# Designing a minibinder for a Staphylococcus recombinase family protein

The target is a recombinase family protein from Staphylococcus: MAKIGYARVSTKEQNLSSQIEYLKSQGVQESLIFTDKGVSGTISPYERNGFKKLLQKARGGDVLVVYKLDRISRKYDDVQKVIRGLQDEGLSFEIGGLPNINTGNELMDKAMTDMLLSLLGY

The starting design is a 64-residue minibinder: QSALEKMRRFLRDSHKFIAEEARRRRERGDDPDDEREFILKHFQKLFKRMRKLNLRSQLREQNQ

Here is the predicted structure of the unmutated complex.
Amino acid sequence: MAKIGYARVSTKEQNLSSQIEYLKSQGVQESLIFTDKGVSGTISPYERNGFKKLLQKARGGDVLVVYKLDRISRKYDDVQKVIRGLQDEGLSFEIGGLPNINTGNELMDKAMTDMLLSLLGY
Amino acid sequence: QSALEKMRRFLRDSHKFIAEEARRRRERGDDPDDEREFILKHFQKLFKRMRKLNLRSQLREQNQ
Repeated sequence: MAKIGYARVSTKEQNLSSQIEYLKSQGVQESLIFTDKGVSGTISPYERNGFKKLLQKARGGDVLVVYKLDRISRKYDDVQKVIRGLQDEGLSFEIGGLPNINTGNELMDKAMTDMLLSLLGY
Repeated sequence: QSALEKMRRFLRDSHKFIAEEARRRRERGDDPDDEREFILKHFQKLFKRMRKLNLRSQLREQNQ
């Protein structure tokens, strides 16, 4: 079980170092931080080189850590796909600014995650 | 019925309540940051209740 981190900036953003510092502060080892620089949040995460490398490294029981939800995507449909797909692989999430959902029941955790994303997406 | 089904029903009802109140706040012209704070505050309360209910269900199963 390891924490894996993801950081992403668009061409107009310059806070990649701050995101990396945040991930380290949350216990993510530098070798397990994956990045995409100059990539818009509207491009599918599955098409991003850094995120693809993260997917190849991730294993069941790992925790994905991101600075904010929009580092995954600016499209809520893409966020739902990523979260559902990684949950199906046995990963959990720690997302800055949001509660960490760990009720002790996998079905309930998925349901509460879906609820939170739905409430915040409108 | 089962404890899991009761928890799912409670979650559905809580989701409806939170969504409807957030919608009313938005239609009133409330600050979007206040809406987000309302959502997160009530979601956190719900999460604590669900975690507690799940722990009780697990303890009951162990004692059977």

All structures and binding effects described here are computed predictions, not measurements.

## 1. L11F and Q44L

Does predicted binding go up, go down or stay flat with L11F and Q44L?

Prediction: Down.

In the parent, here the starting design, L11 on helix 1 rests against target A111, M112 and M115, while Q44 on helix 2 grazes target P99. The variant has no reliably modelled binding position. Phenylalanine may crowd the target helix, but Q44L could also be responsible. Both are dropped.

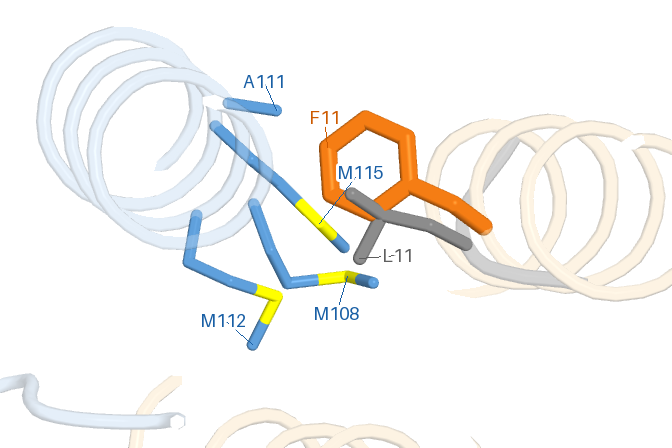
L11F near target M108, A111, M112 and M115, with the old side chain gray, the new one orange and target residues blue. Here and below, any dashes link polar atoms that lie close in one sampled model; the description keeps to bonds found in a majority of the models.

## 2. L46F and M50L

How does a variant with L46F and M50L fare against the parent?

Prediction: It fares worse.

Both positions lie on helix 2 and face target methionines: L46 meets M112 and M115, and M50 meets M108 and M112. The variant's placement is uncertain. A rigid ring at 46 may fit poorly here, though its effect cannot be separated from that of M50L.

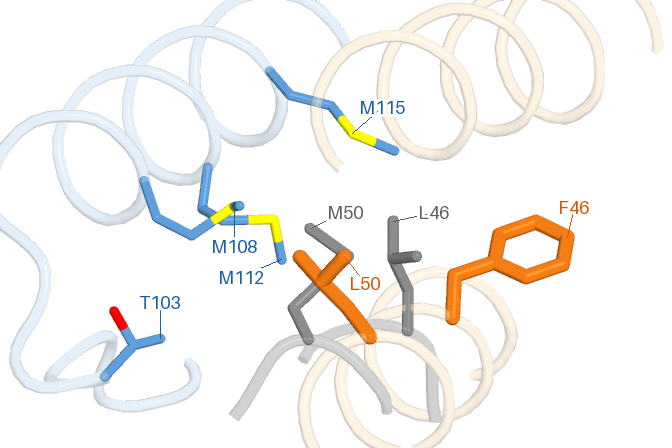
L46F and M50L beside target T103, M108, M112 and M115.

## 3. L46V

What is the call on L46V: keep, cut or indifferent?

Prediction: Keep; modelled binding improves.

Leucine presses against target M112 and M115, whereas the shorter valine only brushes them. Lighter contact does not itself explain the gain, but a smaller nonpolar side chain may let the surrounding residues settle better. This variant becomes the parent.

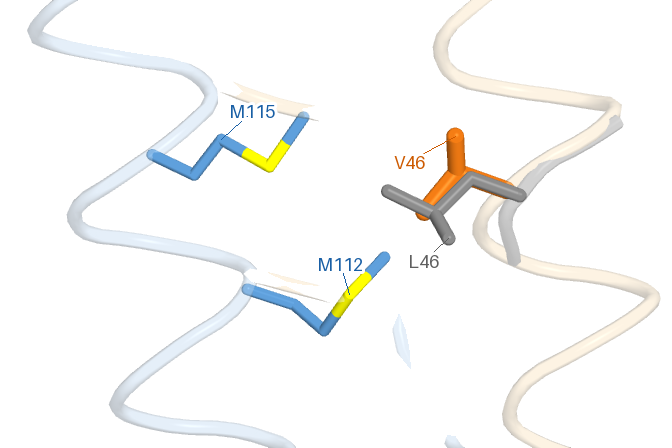
L46V opposite target M112 and M115.

## 4. F47H and R51D

If F47H and R51D were the only differences from the parent, would binding remain the same?

Prediction: No, it would decrease.

On helix 2, F47 lies against target I101, N102, T103 and M112. Histidine adds hydrogen bonds to the backbone of target N100 and N102 but loses T103. Binder R51 hydrogen-bonds to the N102 backbone, while the short, acidic aspartate hardly reaches that loop. The new bonds apparently fail to offset the lost arginine bond, a more polar residue at 47, or both.

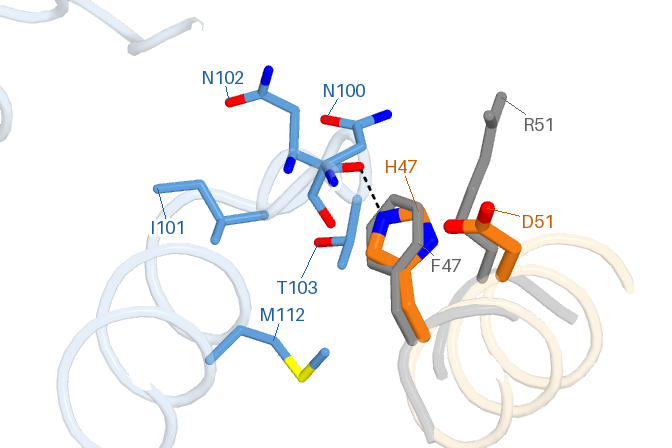
F47H and R51D with target N100, I101, N102, T103 and M112.

## 5. L11M, H15S and F43Y

Where should the L11M, H15S and F43Y variant rank against the parent in binding?

Prediction: Below it.

Methionine at 11 keeps leucine's partners. Further along helix 1, H15 touches target M115 and L119, but serine reaches only M115. On helix 2, F43 nestles among target P99, I101, M112, M115 and L116; tyrosine loses I101 and hydrogen-bonds to the M112 backbone. Binder V46 and N54 gain contact with target M115 and M108, respectively, yet the lost nonpolar contacts may matter more.

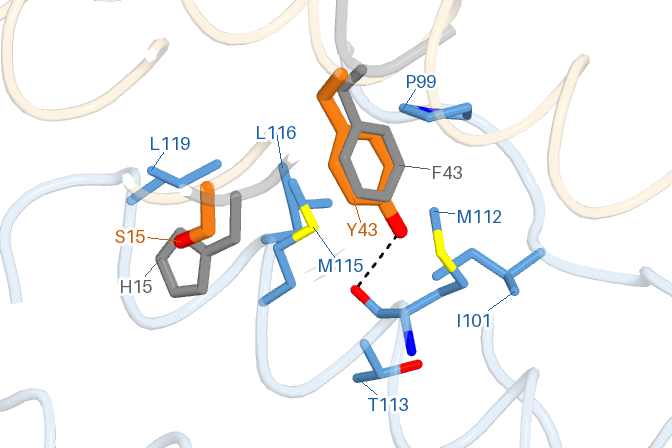
F43Y and H15S among target P99, I101, M112, T113, M115, L116 and L119.

## 6. L4F and I18L

Do L4F and I18L send predicted binding up or down, or leave it flat?

Prediction: Down, sharply.

These residues sit at opposite ends of helix 1's contact strip, L4 against target M108 and I18 against target L119. No dependable complex emerges for the variant. Both substitutions stay hydrophobic, which suggests that size or shape matters at one or both sites.

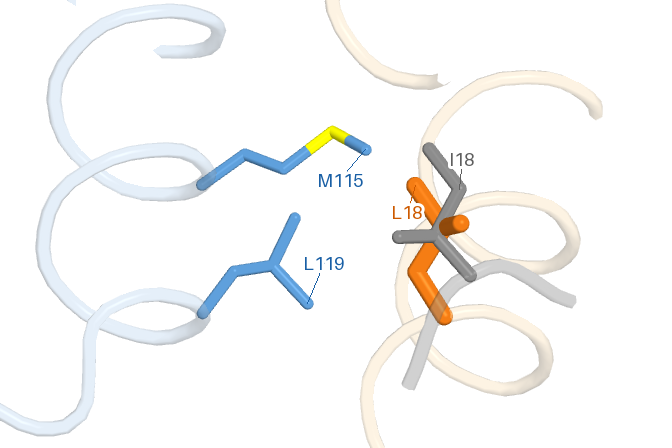
I18L near target M115 and L119.

## 7. I39L, V46E and R51M

How do I39L, V46E and R51M together compare with the parent?

Prediction: They fare far worse.

Along the parent's helix 2, I39 contacts target L119 and L120, V46 skims M112 and M115, and R51 bonds to the N102 backbone. The variant cannot be placed with confidence. Glutamate would bring a charge beside the target's methionines, and methionine at 51 cannot donate arginine's hydrogen bond. Either is a plausible cost, and I39L may contribute too.

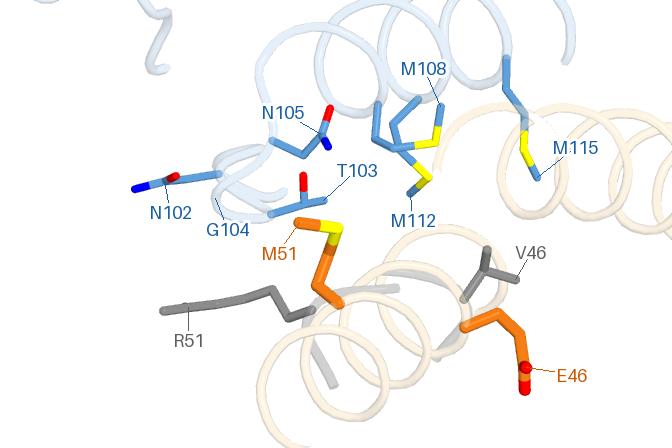
R51M and V46E, laid onto the parent's pose, near target N102, T103, G104, N105, M108, M112 and M115.

## 8. H15W, I18F and F43L

Keep, cut or indifferent: which applies to H15W, I18F and F43L?

Prediction: Cut; modelled binding worsens greatly.

Binder H15 and I18 share target L119, and F43 spans the hydrophobic patch from target P99 to L116. How the variant would bind is unresolved. Enlarging both helix 1 residues could crowd L119, while leucine at 43 could leave a hollow.

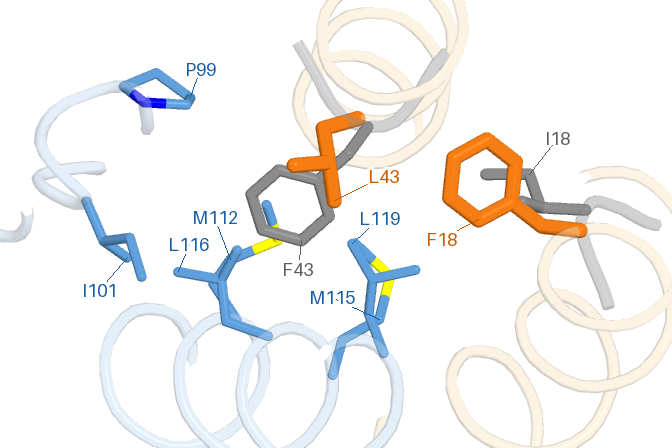
F43L and I18F with target P99, I101, M112, M115, L116 and L119.

## 9. L11I and M50I

Would binding stay the same with only L11I and M50I added to the parent?

Prediction: No, it would increase.

Position 11 narrows its contacts from target A111, M112 and M115 to M112 alone. Position 50 keeps target M108 and trades M112 for T103. Binder V46 now sits firmly against target M115, and binder Q58 hydrogen-bonds to the target G104 backbone. The compact, branched isoleucines may seat the helices better, though neither can be credited alone. Both join V46 in the new parent.

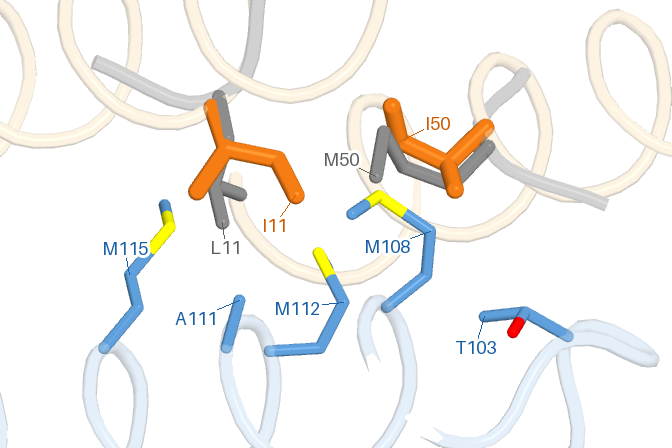
L11I and M50I facing target T103, M108, A111, M112 and M115.

## 10. H15K

How should the H15K variant rank against the parent in binding?

Prediction: About level with it.

In this parent, H15 touches target M115 and L119 and hydrogen-bonds to S118. Lysine does the same, having both a nonpolar stem and a polar tip. Binder I11 and L40 gain contact with target M115 and L120, respectively, without evident benefit. Histidine stays.

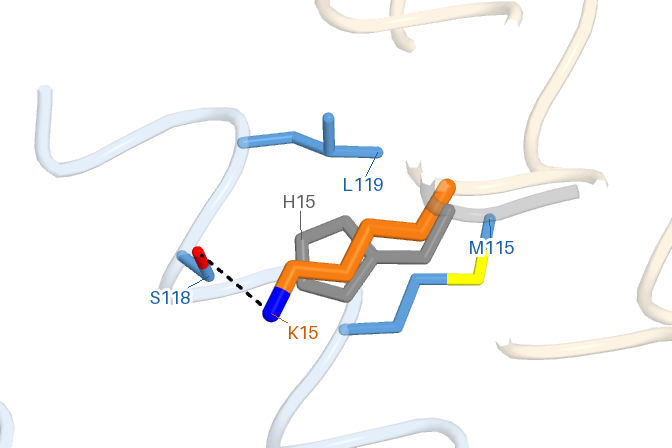
H15K beside target M115, S118 and L119.

## 11. E5Q

Up, down or flat: what does E5Q do to predicted binding?

Prediction: Flat.

Neither glutamate nor glutamine makes lasting contact with the target from this spot early in helix 1. That probably explains why removing the charge matters little. The parent is unchanged.

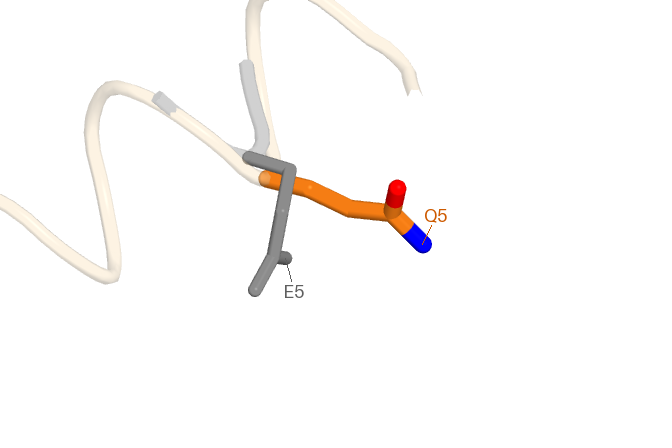
E5Q, with no target residue close enough to draw.

## 12. M7L and L40H

How does the M7L and L40H variant fare relative to the parent?

Prediction: It fares much worse.

M7 on helix 1 leans on target M108, and L40 on helix 2 lightly touches target G97, L98, L116 and L120. The model gives the variant no trustworthy position. Histidine may be too polar for those leucines, or leucine at 7 may lack methionine's reach.

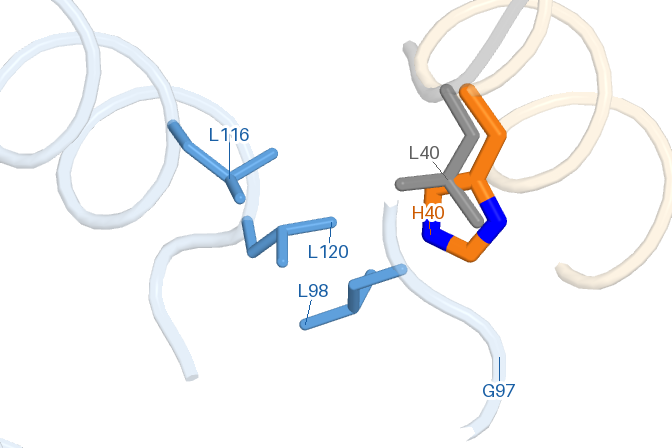
L40H near target G97, L98, L116 and L120.

## 13. A22I, F43M and Q58T

Are A22I, F43M and Q58T a keep, a cut or a matter of indifference?

Prediction: Cut; expected binding falls steeply.

A22 on helix 1 has no stable target contact, F43 fills the central hydrophobic patch, and Q58, late in helix 2, bonds to the target G104 backbone. The variant's binding mode is uncertain. Methionine lacks the broad ring and threonine is shorter than glutamine, so either interaction could suffer. F43 replacements have consistently lost, but always alongside other substitutions.

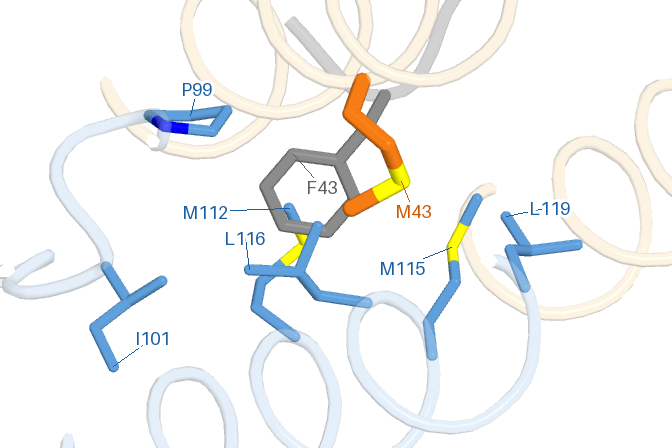
F43M among target P99, I101, M112, M115, L116 and L119.

## 14. R26I and I39M

If R26I and I39M alone distinguished a variant from the parent, would binding hold steady?

Prediction: No, it would decrease greatly.

R26, late in helix 1, has no persistent target partner, while I39 touches target L119. The variant yields no convincing complex. As with I39L, losing isoleucine's shape may hurt, but R26I could instead disturb the binder's own fold.

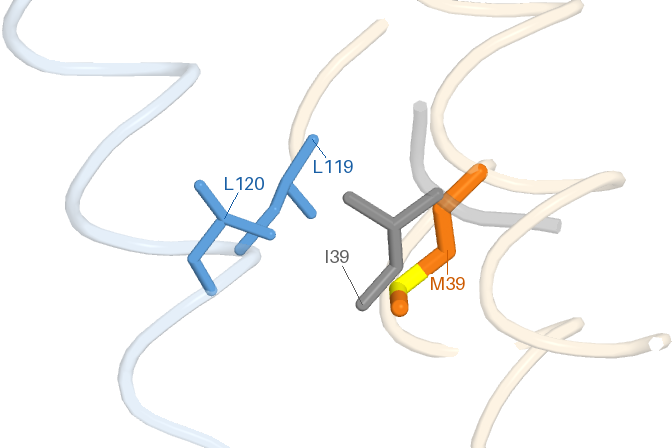
I39M next to target L119 and L120.

## 15. H15R

Where does H15R rank against the parent in binding?

Prediction: Roughly level.

Arginine keeps histidine's contact with target M115 and its hydrogen bond to S118, but loses L119. Binder I11 gains contact with M115. As with lysine, a long polar side chain seems an adequate stand-in, and the parent is retained.

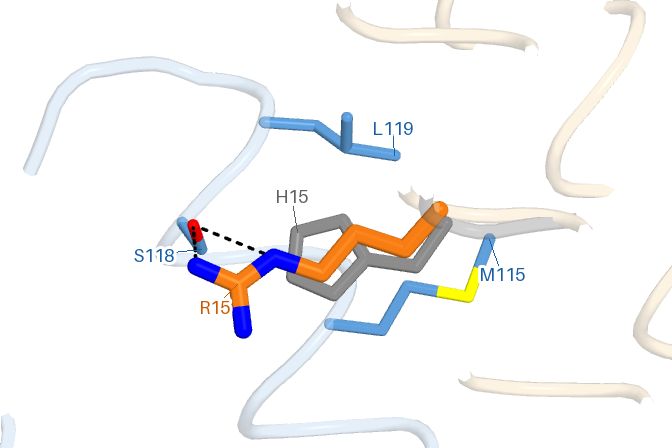
H15R alongside target M115, S118 and L119.

## 16. K16A, K41R and L55V

Is predicted binding up, down or flat with K16A, K41R and L55V?

Prediction: Flat.

Position 16 on helix 1 and positions 41 and 55 on helix 2 make no consistent target contact before or after. The interface presumably feels little of these substitutions, and none is carried forward.

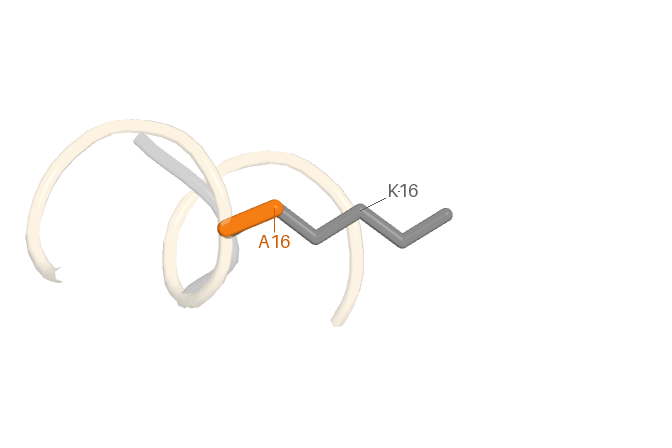
K16A, with no target residue within drawing range.

## 17. H15Y, D34A and F47L

How does the H15Y, D34A and F47L variant fare against the parent?

Prediction: It fares far better.

Tyrosine at 15 gives up the hydrogen bond to target S118 and instead lies across M115, S118 and L119. Leucine at 47 keeps target I101 and M112 but releases N102 and T103. Position 34, early in helix 2, has no steady target contact in either form, and binder I11 gains contact with target M115.

Tyrosine may cover the target helix better, and leucine may fit more easily beside the loop, but no variant separates the substitutions. All are carried forward.

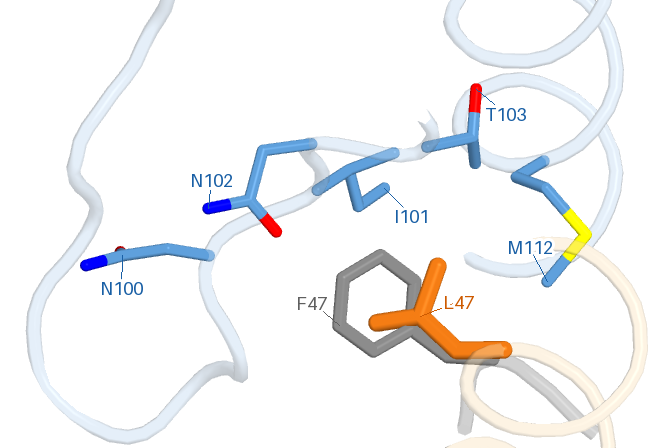
F47L with target N100, I101, N102, T103 and M112.

## What this target wants from a binder

The best design carries L11I, H15Y, D34A, L46V, F47L and M50I: QSALEKMRRFIRDSYKFIAEEARRRRERGDDPDAEREFILKHFQKVLKRIRKLNLRSQLREQNQ

It is predicted to bind far better than the starting design, with a confidently modelled interface.

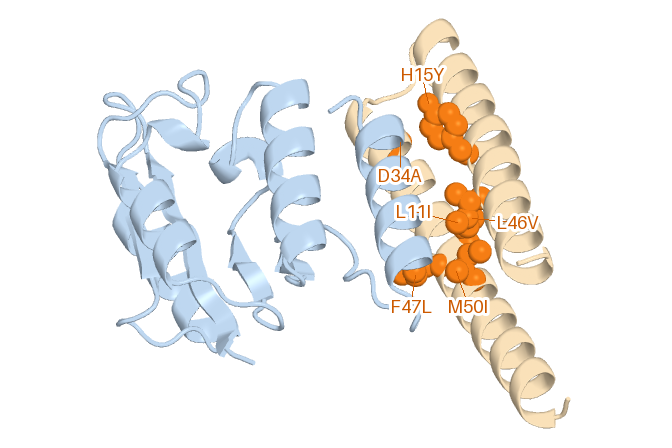
The whole final complex, with the target pale blue, the binder pale orange and side chains that differ from the start shown as orange spheres.

The predictions favor a closely fitted nonpolar face against the target helix bearing M108, M112, M115 and L119. Binder helix 1 supplies M7, I11, Y15 and I18, and helix 2 adds I39 and F43, whose ring also reaches target P99 and I101. At 46, 47 and 50, they favor compact aliphatic residues: valine, leucine and isoleucine. Only valine's advantage is shown in isolation.

Beside the target loop, the predictions favor keeping polar side chains. Binder R51 hydrogen-bonds to target N102, and binder N54 to target N105 and the backbone of T103 and G104.

They argue against extra bulk at 11, 18 and 46, polar or charged residues at 40, 46 and 47, and replacing I39, F43 or R51, although each warning rests on combined substitutions. The changes tried at binder positions 5, 16, 41 and 55, away from the interface, leave predicted binding about the same.